Engineer: The target is a Cupin type-2 domain-containing protein: MSVVHLLTHLPPDRSEEVMEELLSGRRFRVERIVSHGHVSPPGFWYDQAWHEWVLVLQGAARIVLAEPDETVALGPGDALLIPAHRRHRVDWTDPEQPTVWLAIHFD

The starting design is a 72-residue minibinder: SNFSFANLTDEQIDAAFDQLAEILQERFGDDDGFEFDFDSDSISSDDDDIAELAEFLKSIRDALKQHFGGNS

Predicted complex (target, then binder):
């Protein structure tokens, strides 16, 4: 898949966050995620068995991690490693433009 | 429709993928003979799965630089 499709073939439906698997194997998964103001459900915290590295290619987001509490603002070019079992949630994504993420999950 | 993405620079792309390379090297590196360096075209692993990941990520990094390229 070329980067042109990654950045220019955004889903037209903005009612839900869209996750597209780009590649996966036994020990990893690569996804594109597109958000439009979508956030984690109130009071919900992710606790994932795999590590996750995310990169924002477009837009803006805010991730909140717990234990210890941290708030990380991400814009284009910003990346974050979320270690396995690090509790986290998406607190904000820009409602005025698409936020495009590259996400890599690995064991 | 808004097609105006931020213009990522080679420096921003390199910084992000260098971080990723260090993370993957730490996770998959020494014990399996895995080497992971986006700049050297030297990617090897005894695990075909991880080698496929690394090659794919290198192609993404290169495509991003080409898409935003023209900086000198």
């Amino acid at each position: 898949m070329s980067v042109v499709h990654l950045l220019t073939h955004l889903p037209p439906d903005r009612s839900e966050e869209v996750m597209e698997e780009l590649l996966s194997g036994r020990r990893f998964r690569v996804e594109r995620i597109v958000s439009h103001g979508h956030v984690s459900p109130p009071g919900f915290w992710y606790d994932q068995a795999w590590h996750e590295w995310v990169l924002v290619l477009q837009g803006a987001a805010r991730i909140v991690l717990a234990e210890p509490d941290e708030t990380v603002a991400l814009g284009p070019g910003d990346a974050l490693l979320i270690p396995a079992h690090r509790r986290h949630r998406v607190d904000w994504t820009d409602p005025e433009q698409p936020t495009v993420w590259l996400a890599i999950h690995f064991d | 429709s808004n097609f105006s993405f931020a213009n990522l620079t080679d420096e921003q792309i390199d910084a992000a993928f260098d971080q990723l390379a260090e993370i993957l090297q730490e996770r998959f590196g020494d014990d399996d003979g895995f080497e992971f360096d986006f700049d050297s075209d030297s990617i090897s692993s005894d695990d075909d799965d991880i080698a496929e990941l690394a090659e794919f990520l290198k192609s993404i990094r290169d495509a991003l630089k080409q898409h935003f390229g023209g900086n000198s």

How does it sit?

Analyst: Its two helices cover a hydrophobic patch on the target's strands, including Phe28, Trp53, Leu55, Ile104 and Phe106. At the edge, binder Asp47 pairs with target Arg26 and Arg27, and binder Arg27 with target Asp107. All structures and binding effects here are computed predictions, not experimental findings.

Engineer: Binder Gln19 hydrogen-bonds to target Trp53, and binder Leu53 touches target Phe28. Would Gln19 to Tyr with Leu53 to Phe improve the design?

Analyst: No, it's predicted to be a lateral change. Both rings reach further, Tyr19 to target Ala79 and Leu80, Phe53 to target Val30 and Ile104, but losses elsewhere may offset that. The start remains the baseline.

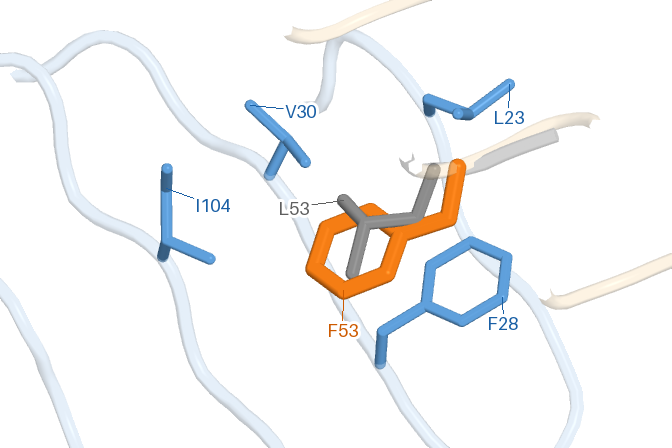
Leu53 to Phe, old side chain gray and new orange, with target Leu23, Phe28, Val30 and Ile104 in blue. Each close-up shows one of several predicted models, with close polar atoms joined by dashes; a bond that most other predictions lack is treated as absent in the text.

Engineer: In the binder's second helix, Asp49 hydrogen-bonds to the backbone of target Arg26 and Arg27, and Ile50 touches that Arg27. Could Asp49 to Glu with Ile50 to Leu boost binding?

Analyst: Yes, predicted binding improves, and both enter the baseline. Glu49 forms a salt bridge with target Arg26, plausibly through its longer reach, while Leu50 meets target Phe28. Either could be responsible.

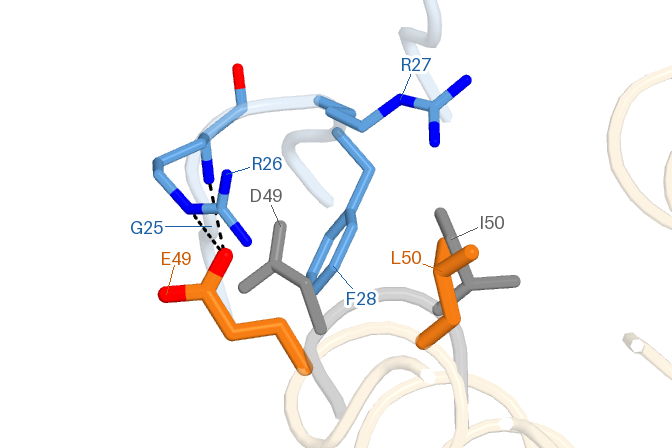
Asp49 to Glu and Ile50 to Leu, with target Gly25, Arg26, Arg27 and Phe28.

Engineer: Binder Leu20 contacts target Trp53 and Ile104; binder Ala51 has no steady partner. Does Leu20 to Ala with Ala51 to Leu sacrifice binding strength?

Analyst: No, predicted strength improves, and both are kept. Ala20 retains target Trp53, Leu51 stays off the interface, and binder Phe17 reaches target Leu102. The smaller residue may let the first helix settle better, though neither mutation is isolated.

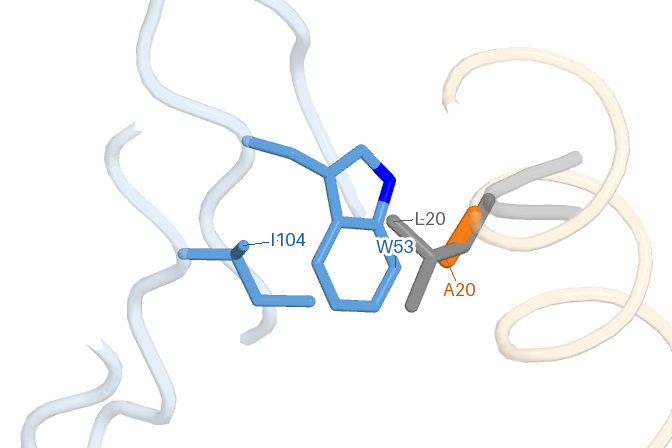
Leu20 to Ala, with target Trp53 and Ile104.

Engineer: Binder Ser1 makes no steady contact, while Gln19 bonds to target Trp53. Does Ser1 to Gly with Gln19 to Asp weaken the interaction?

Analyst: No, the modelled interaction is essentially unaffected. Gly1 stays free and Asp19 keeps the hydrogen bond. The baseline stands.

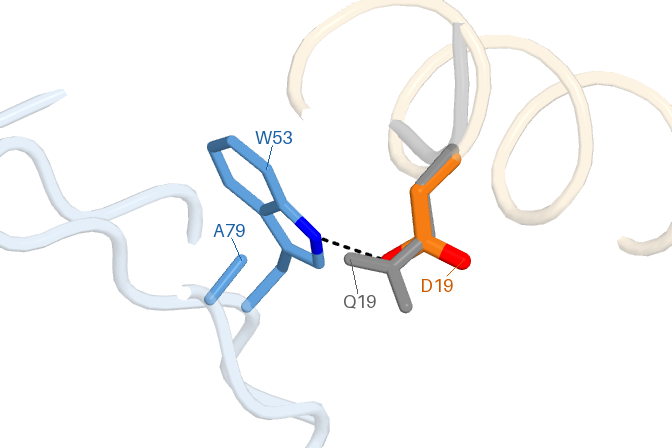
Gln19 to Asp, with target Trp53 and Ala79.

Engineer: Glu35 and Phe36, on the binder's strand, lack steady target contacts. Would Glu35 to Tyr with Phe36 to Leu make a better binder?

Analyst: Yes, a predicted improvement, and both carry forward. Neither new residue engages the target, so contacts don't explain the gain.

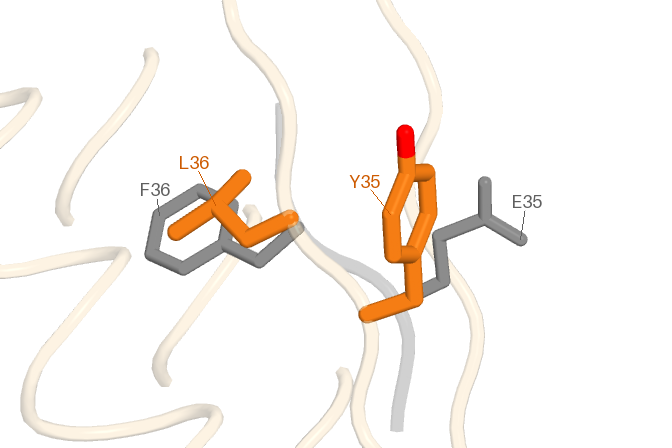
Glu35 to Tyr and Phe36 to Leu, with no target residue close enough to draw.

Engineer: Binder His67 now touches target Val3, and Gln19 still bonds to target Trp53. Could Gln19 to Asp with His67 to Arg boost binding?

Analyst: No, binding is expected to stay level, so neither is kept. Asp19 holds the bond, and Arg67 trades target Val3 for Leu7, apparently an even exchange.

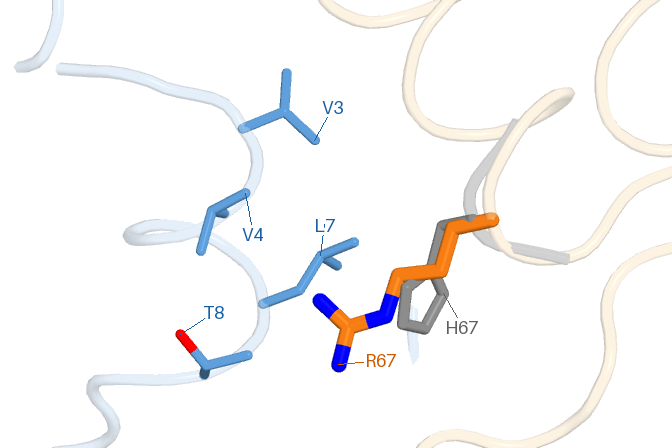
His67 to Arg, with target Val3, Val4, Leu7 and Thr8.

Engineer: Does Gln19 to Asp, beside target Trp53, cost strength when paired with Gln66 to Glu, off the interface?

Analyst: No, computed strength is preserved. The hydrogen bond survives and Glu66 finds no partner. The baseline stays.

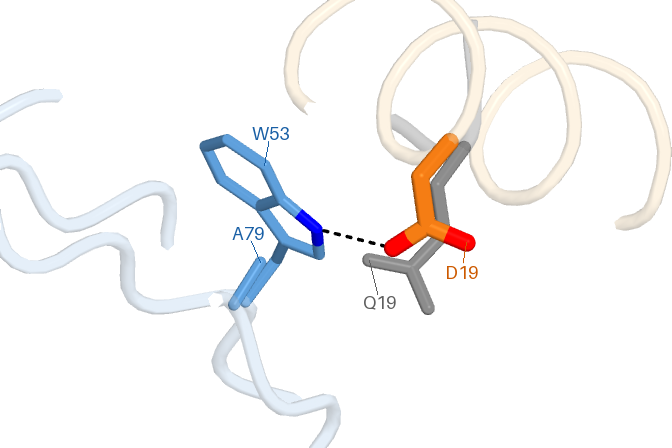
Gln19 to Asp, beside target Trp53 and Ala79.

Engineer: Binder Glu26 and Ser40 have no steady target partners. Does Glu26 to Asp with Ser40 to Gln weaken the interaction?

Analyst: No, the prediction is essentially unchanged, probably because both remain polar and outside the interface. Neither is adopted.

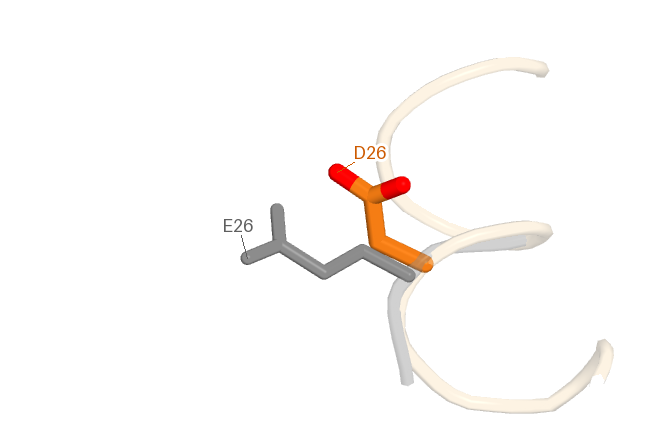
Glu26 to Asp, with no target residue close enough to draw.

Engineer: Binder Ala16 touches target Leu55, and binder Phe28 lies against target Arg27 and Phe106. Would Ala16 to Arg with Phe28 to His improve on the baseline?

Analyst: No, a predicted setback. Arg16 spreads across target Trp53, Leu55 and Ala79, while His28 gains hydrogen bonds but leaves target Phe106. Charge on a greasy surface or lost aromatic packing could be the cost.

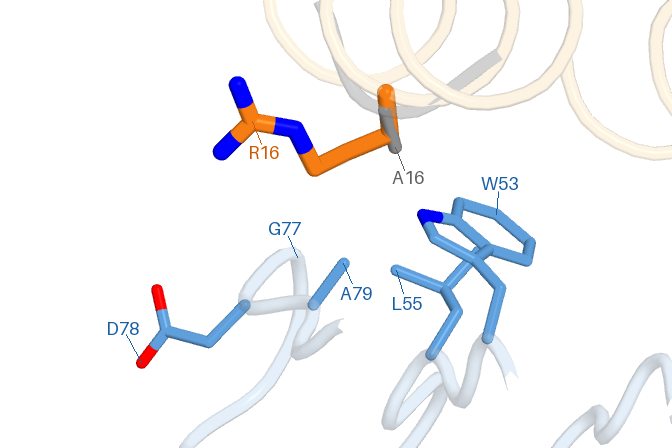
Ala16 to Arg, with target Trp53, Leu55, Gly77, Asp78 and Ala79.

Engineer: Binder Phe3 grazes target Gln97, and binder Leu24 rests against target Phe106. Could Phe3 to Val with Leu24 to Val boost binding?

Analyst: No, predicted binding falls. Neither valine holds a target contact. Val24 seems too short to reach target Phe106, though the other mutation may contribute.

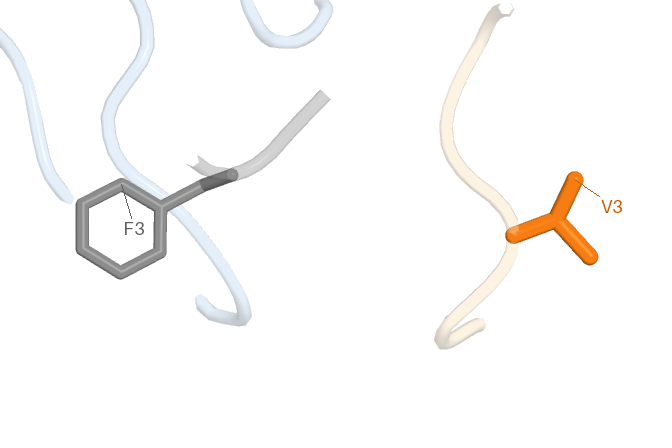
Phe3 to Val, with the old binder overlaid on the new pose and no target residue close enough to draw.

Engineer: Binder Asp32, in a loop, pairs with target Arg27, and Gln19 bonds to target Trp53. Does Gln19 to Asn with Asp32 to Leu sacrifice strength?

Analyst: No, modelled strength holds, and the baseline stays. Asn19 keeps the bond while Leu32 only brushes the arginine, suggesting that salt bridge is dispensable.

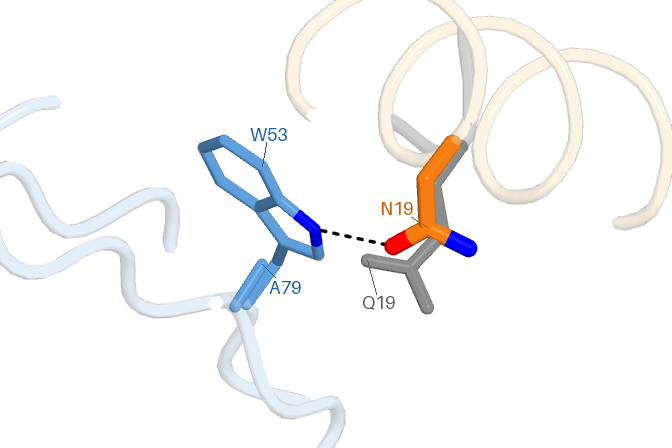
Gln19 to Asn, with target Trp53 and Ala79.

Engineer: Binder Gln12 bonds to target Pro76's backbone, and binder Phe56 covers target Leu22, Leu23 and Val30. Does Gln12 to Met with Phe56 to Leu weaken the interaction?

Analyst: No, it's predicted to be about the same, so neither is kept. The bond and the target Leu22 contact go, but new packing, including binder Leu8 against target Leu57, may compensate.

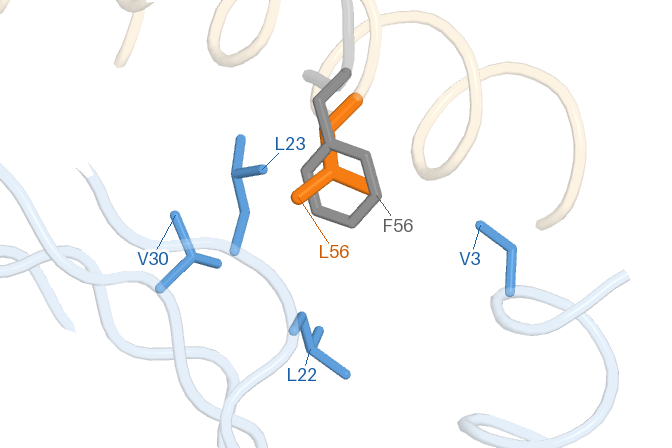
Phe56 to Leu, with target Val3, Leu22, Leu23 and Val30.

Engineer: Would changing Asp32 to Ala, at the bridge to target Arg27, and His67 to Arg, beside target Val3, improve the baseline?

Analyst: No, this candidate is a lateral move in the predictions. Arg67 shifts to target Leu7. Ala32 loses the bridge, but binder Asp31 picks up that arginine, perhaps standing in.

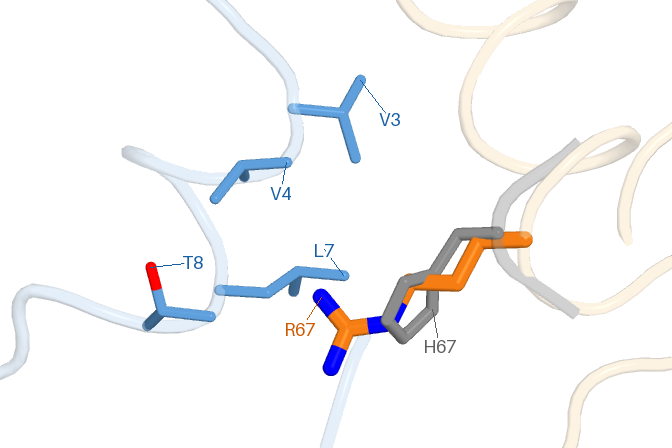
His67 to Arg, near target Val3, Val4, Leu7 and Thr8.

Engineer: Binder Arg27 touches target Phe106 and bridges to target Asp107; binder Glu49 bridges to target Arg26. Could Arg27 to Lys with Glu49 to Asp boost binding?

Analyst: No, binding is expected to drop. Lys27 keeps its packing but loses the salt bridge, while Asp49 keeps its bridge but leaves target Phe28. Either loss could matter.

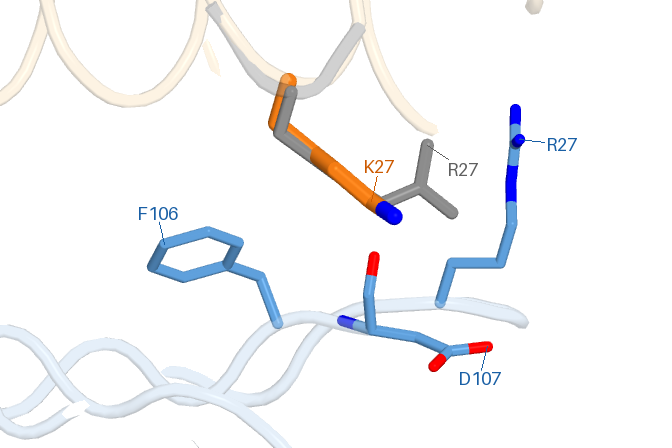
Binder Arg27 to Lys, with target Arg27, Phe106 and Asp107.

Engineer: Binder Asp32 and Glu49 pair with target Arg27 and Arg26 respectively. Does Asp32 to Thr with Glu49 to Asp sacrifice strength?

Analyst: No, predicted strength is preserved, and the baseline stands. Thr32 only skims its arginine, while Asp49 holds both its bridge and target Phe28. That tolerance points toward Lys27 as the previous candidate's problem.

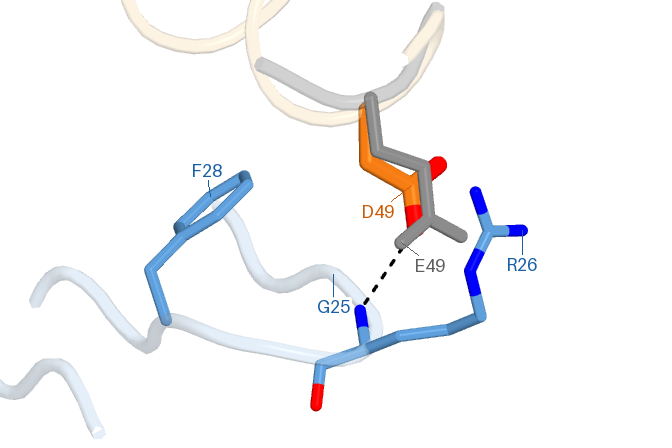
Glu49 to Asp, with target Gly25, Arg26 and Phe28.

Engineer: Binder Phe17 now rests on target Leu55, and Asp32 pairs with target Arg27. Does Phe17 to Tyr with Asp32 to His weaken the interaction?

Analyst: Yes, the modelled interaction weakens. Tyr17 hardly reaches target Leu55 and Leu102, while His32 hydrogen-bonds to the arginine. Since position 32 tolerates other replacements, the likelier cause is a hydroxyl in hydrophobic surroundings.

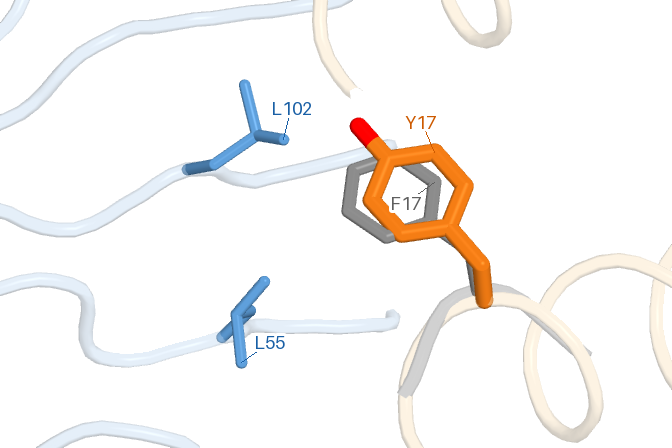
Phe17 to Tyr, with target Leu55 and Leu102.

Engineer: Binder Phe28 contacts target Arg27 and Phe106, and binder Asp47 bridges to target Arg26 and Arg27. Would Phe28 to Glu with Asp47 to Gln be an improvement?

Analyst: No, a large predicted setback. Glu28 pairs with target Arg27 but abandons target Phe106, and the salt bridges from binder positions 32, 47 and 49 vanish. Losing aromatic packing and charge pairing together probably explains the size.

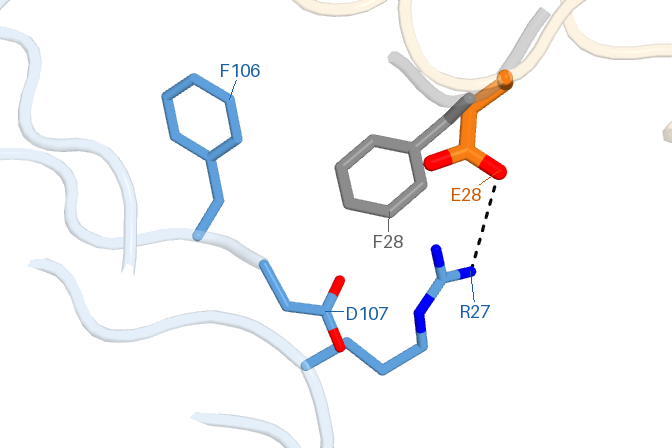
Binder Phe28 to Glu, with target Arg27, Phe106 and Asp107.

Engineer: Binder Leu50 touches target Phe28, and binder Ile60 touches target Leu102. Could Leu50 to Asp with Ile60 to Leu boost binding?

Analyst: No, computed binding declines. Leu60 adds target Val3 and Leu6, but Asp50 scarcely meets target Phe28, and binder Arg27 loses its salt bridge. A carboxylate likely suits that aromatic surface poorly, though its effect isn't isolated.

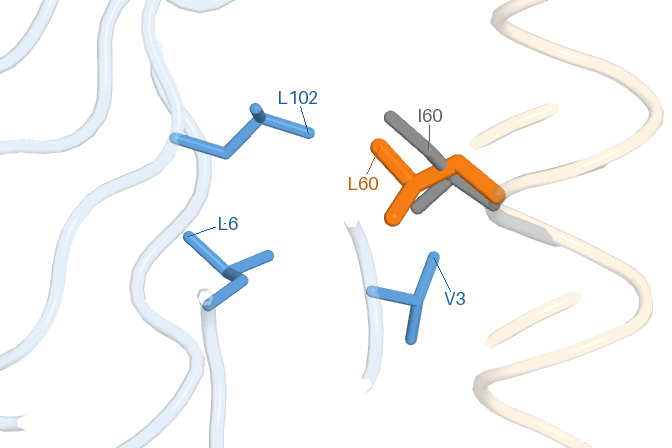
Ile60 to Leu, with target Val3, Leu6 and Leu102.

Engineer: Which design comes out best?

Analyst: The one carrying Leu20 to Ala, Glu35 to Tyr, Phe36 to Leu, Asp49 to Glu, Ile50 to Leu and Ala51 to Leu. It is predicted to be far better than the start, with a confidently modelled interface: SNFSFANLTDEQIDAAFDQAAEILQERFGDDDGFYLDFDSDSISSDDDELLELAEFLKSIRDALKQHFGGNS

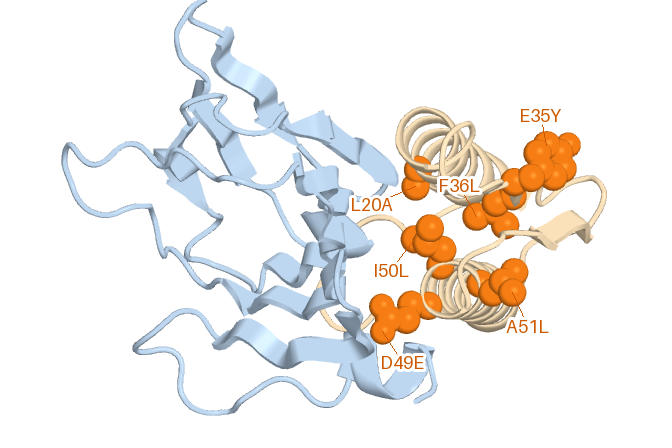
The final complex, target pale blue and binder pale orange, with side chains that differ from the start as orange spheres.

Engineer: What does this target want from a binder?

Analyst: The predictions favor a hydrophobic center: binder Phe17 on target Leu55, binder Leu24 and Phe28 on target Phe106, and binder Leu50 on target Phe28, with small residues at binder positions 16 and 20. At the rim, they favor acids at binder 47 and 49 facing target Arg26 and Arg27, and arginine at binder 27 facing target Asp107. Binder position 19 accepts several hydrogen-bonding side chains, and 32 and 67 look tolerant.

Because the mutations come in pairs, individual roles remain inferences. Still, the predictions argue against putting charged or polar groups at binder 16, 17, 28 or 50, shortening Leu24, or giving up the rim's salt bridges wholesale.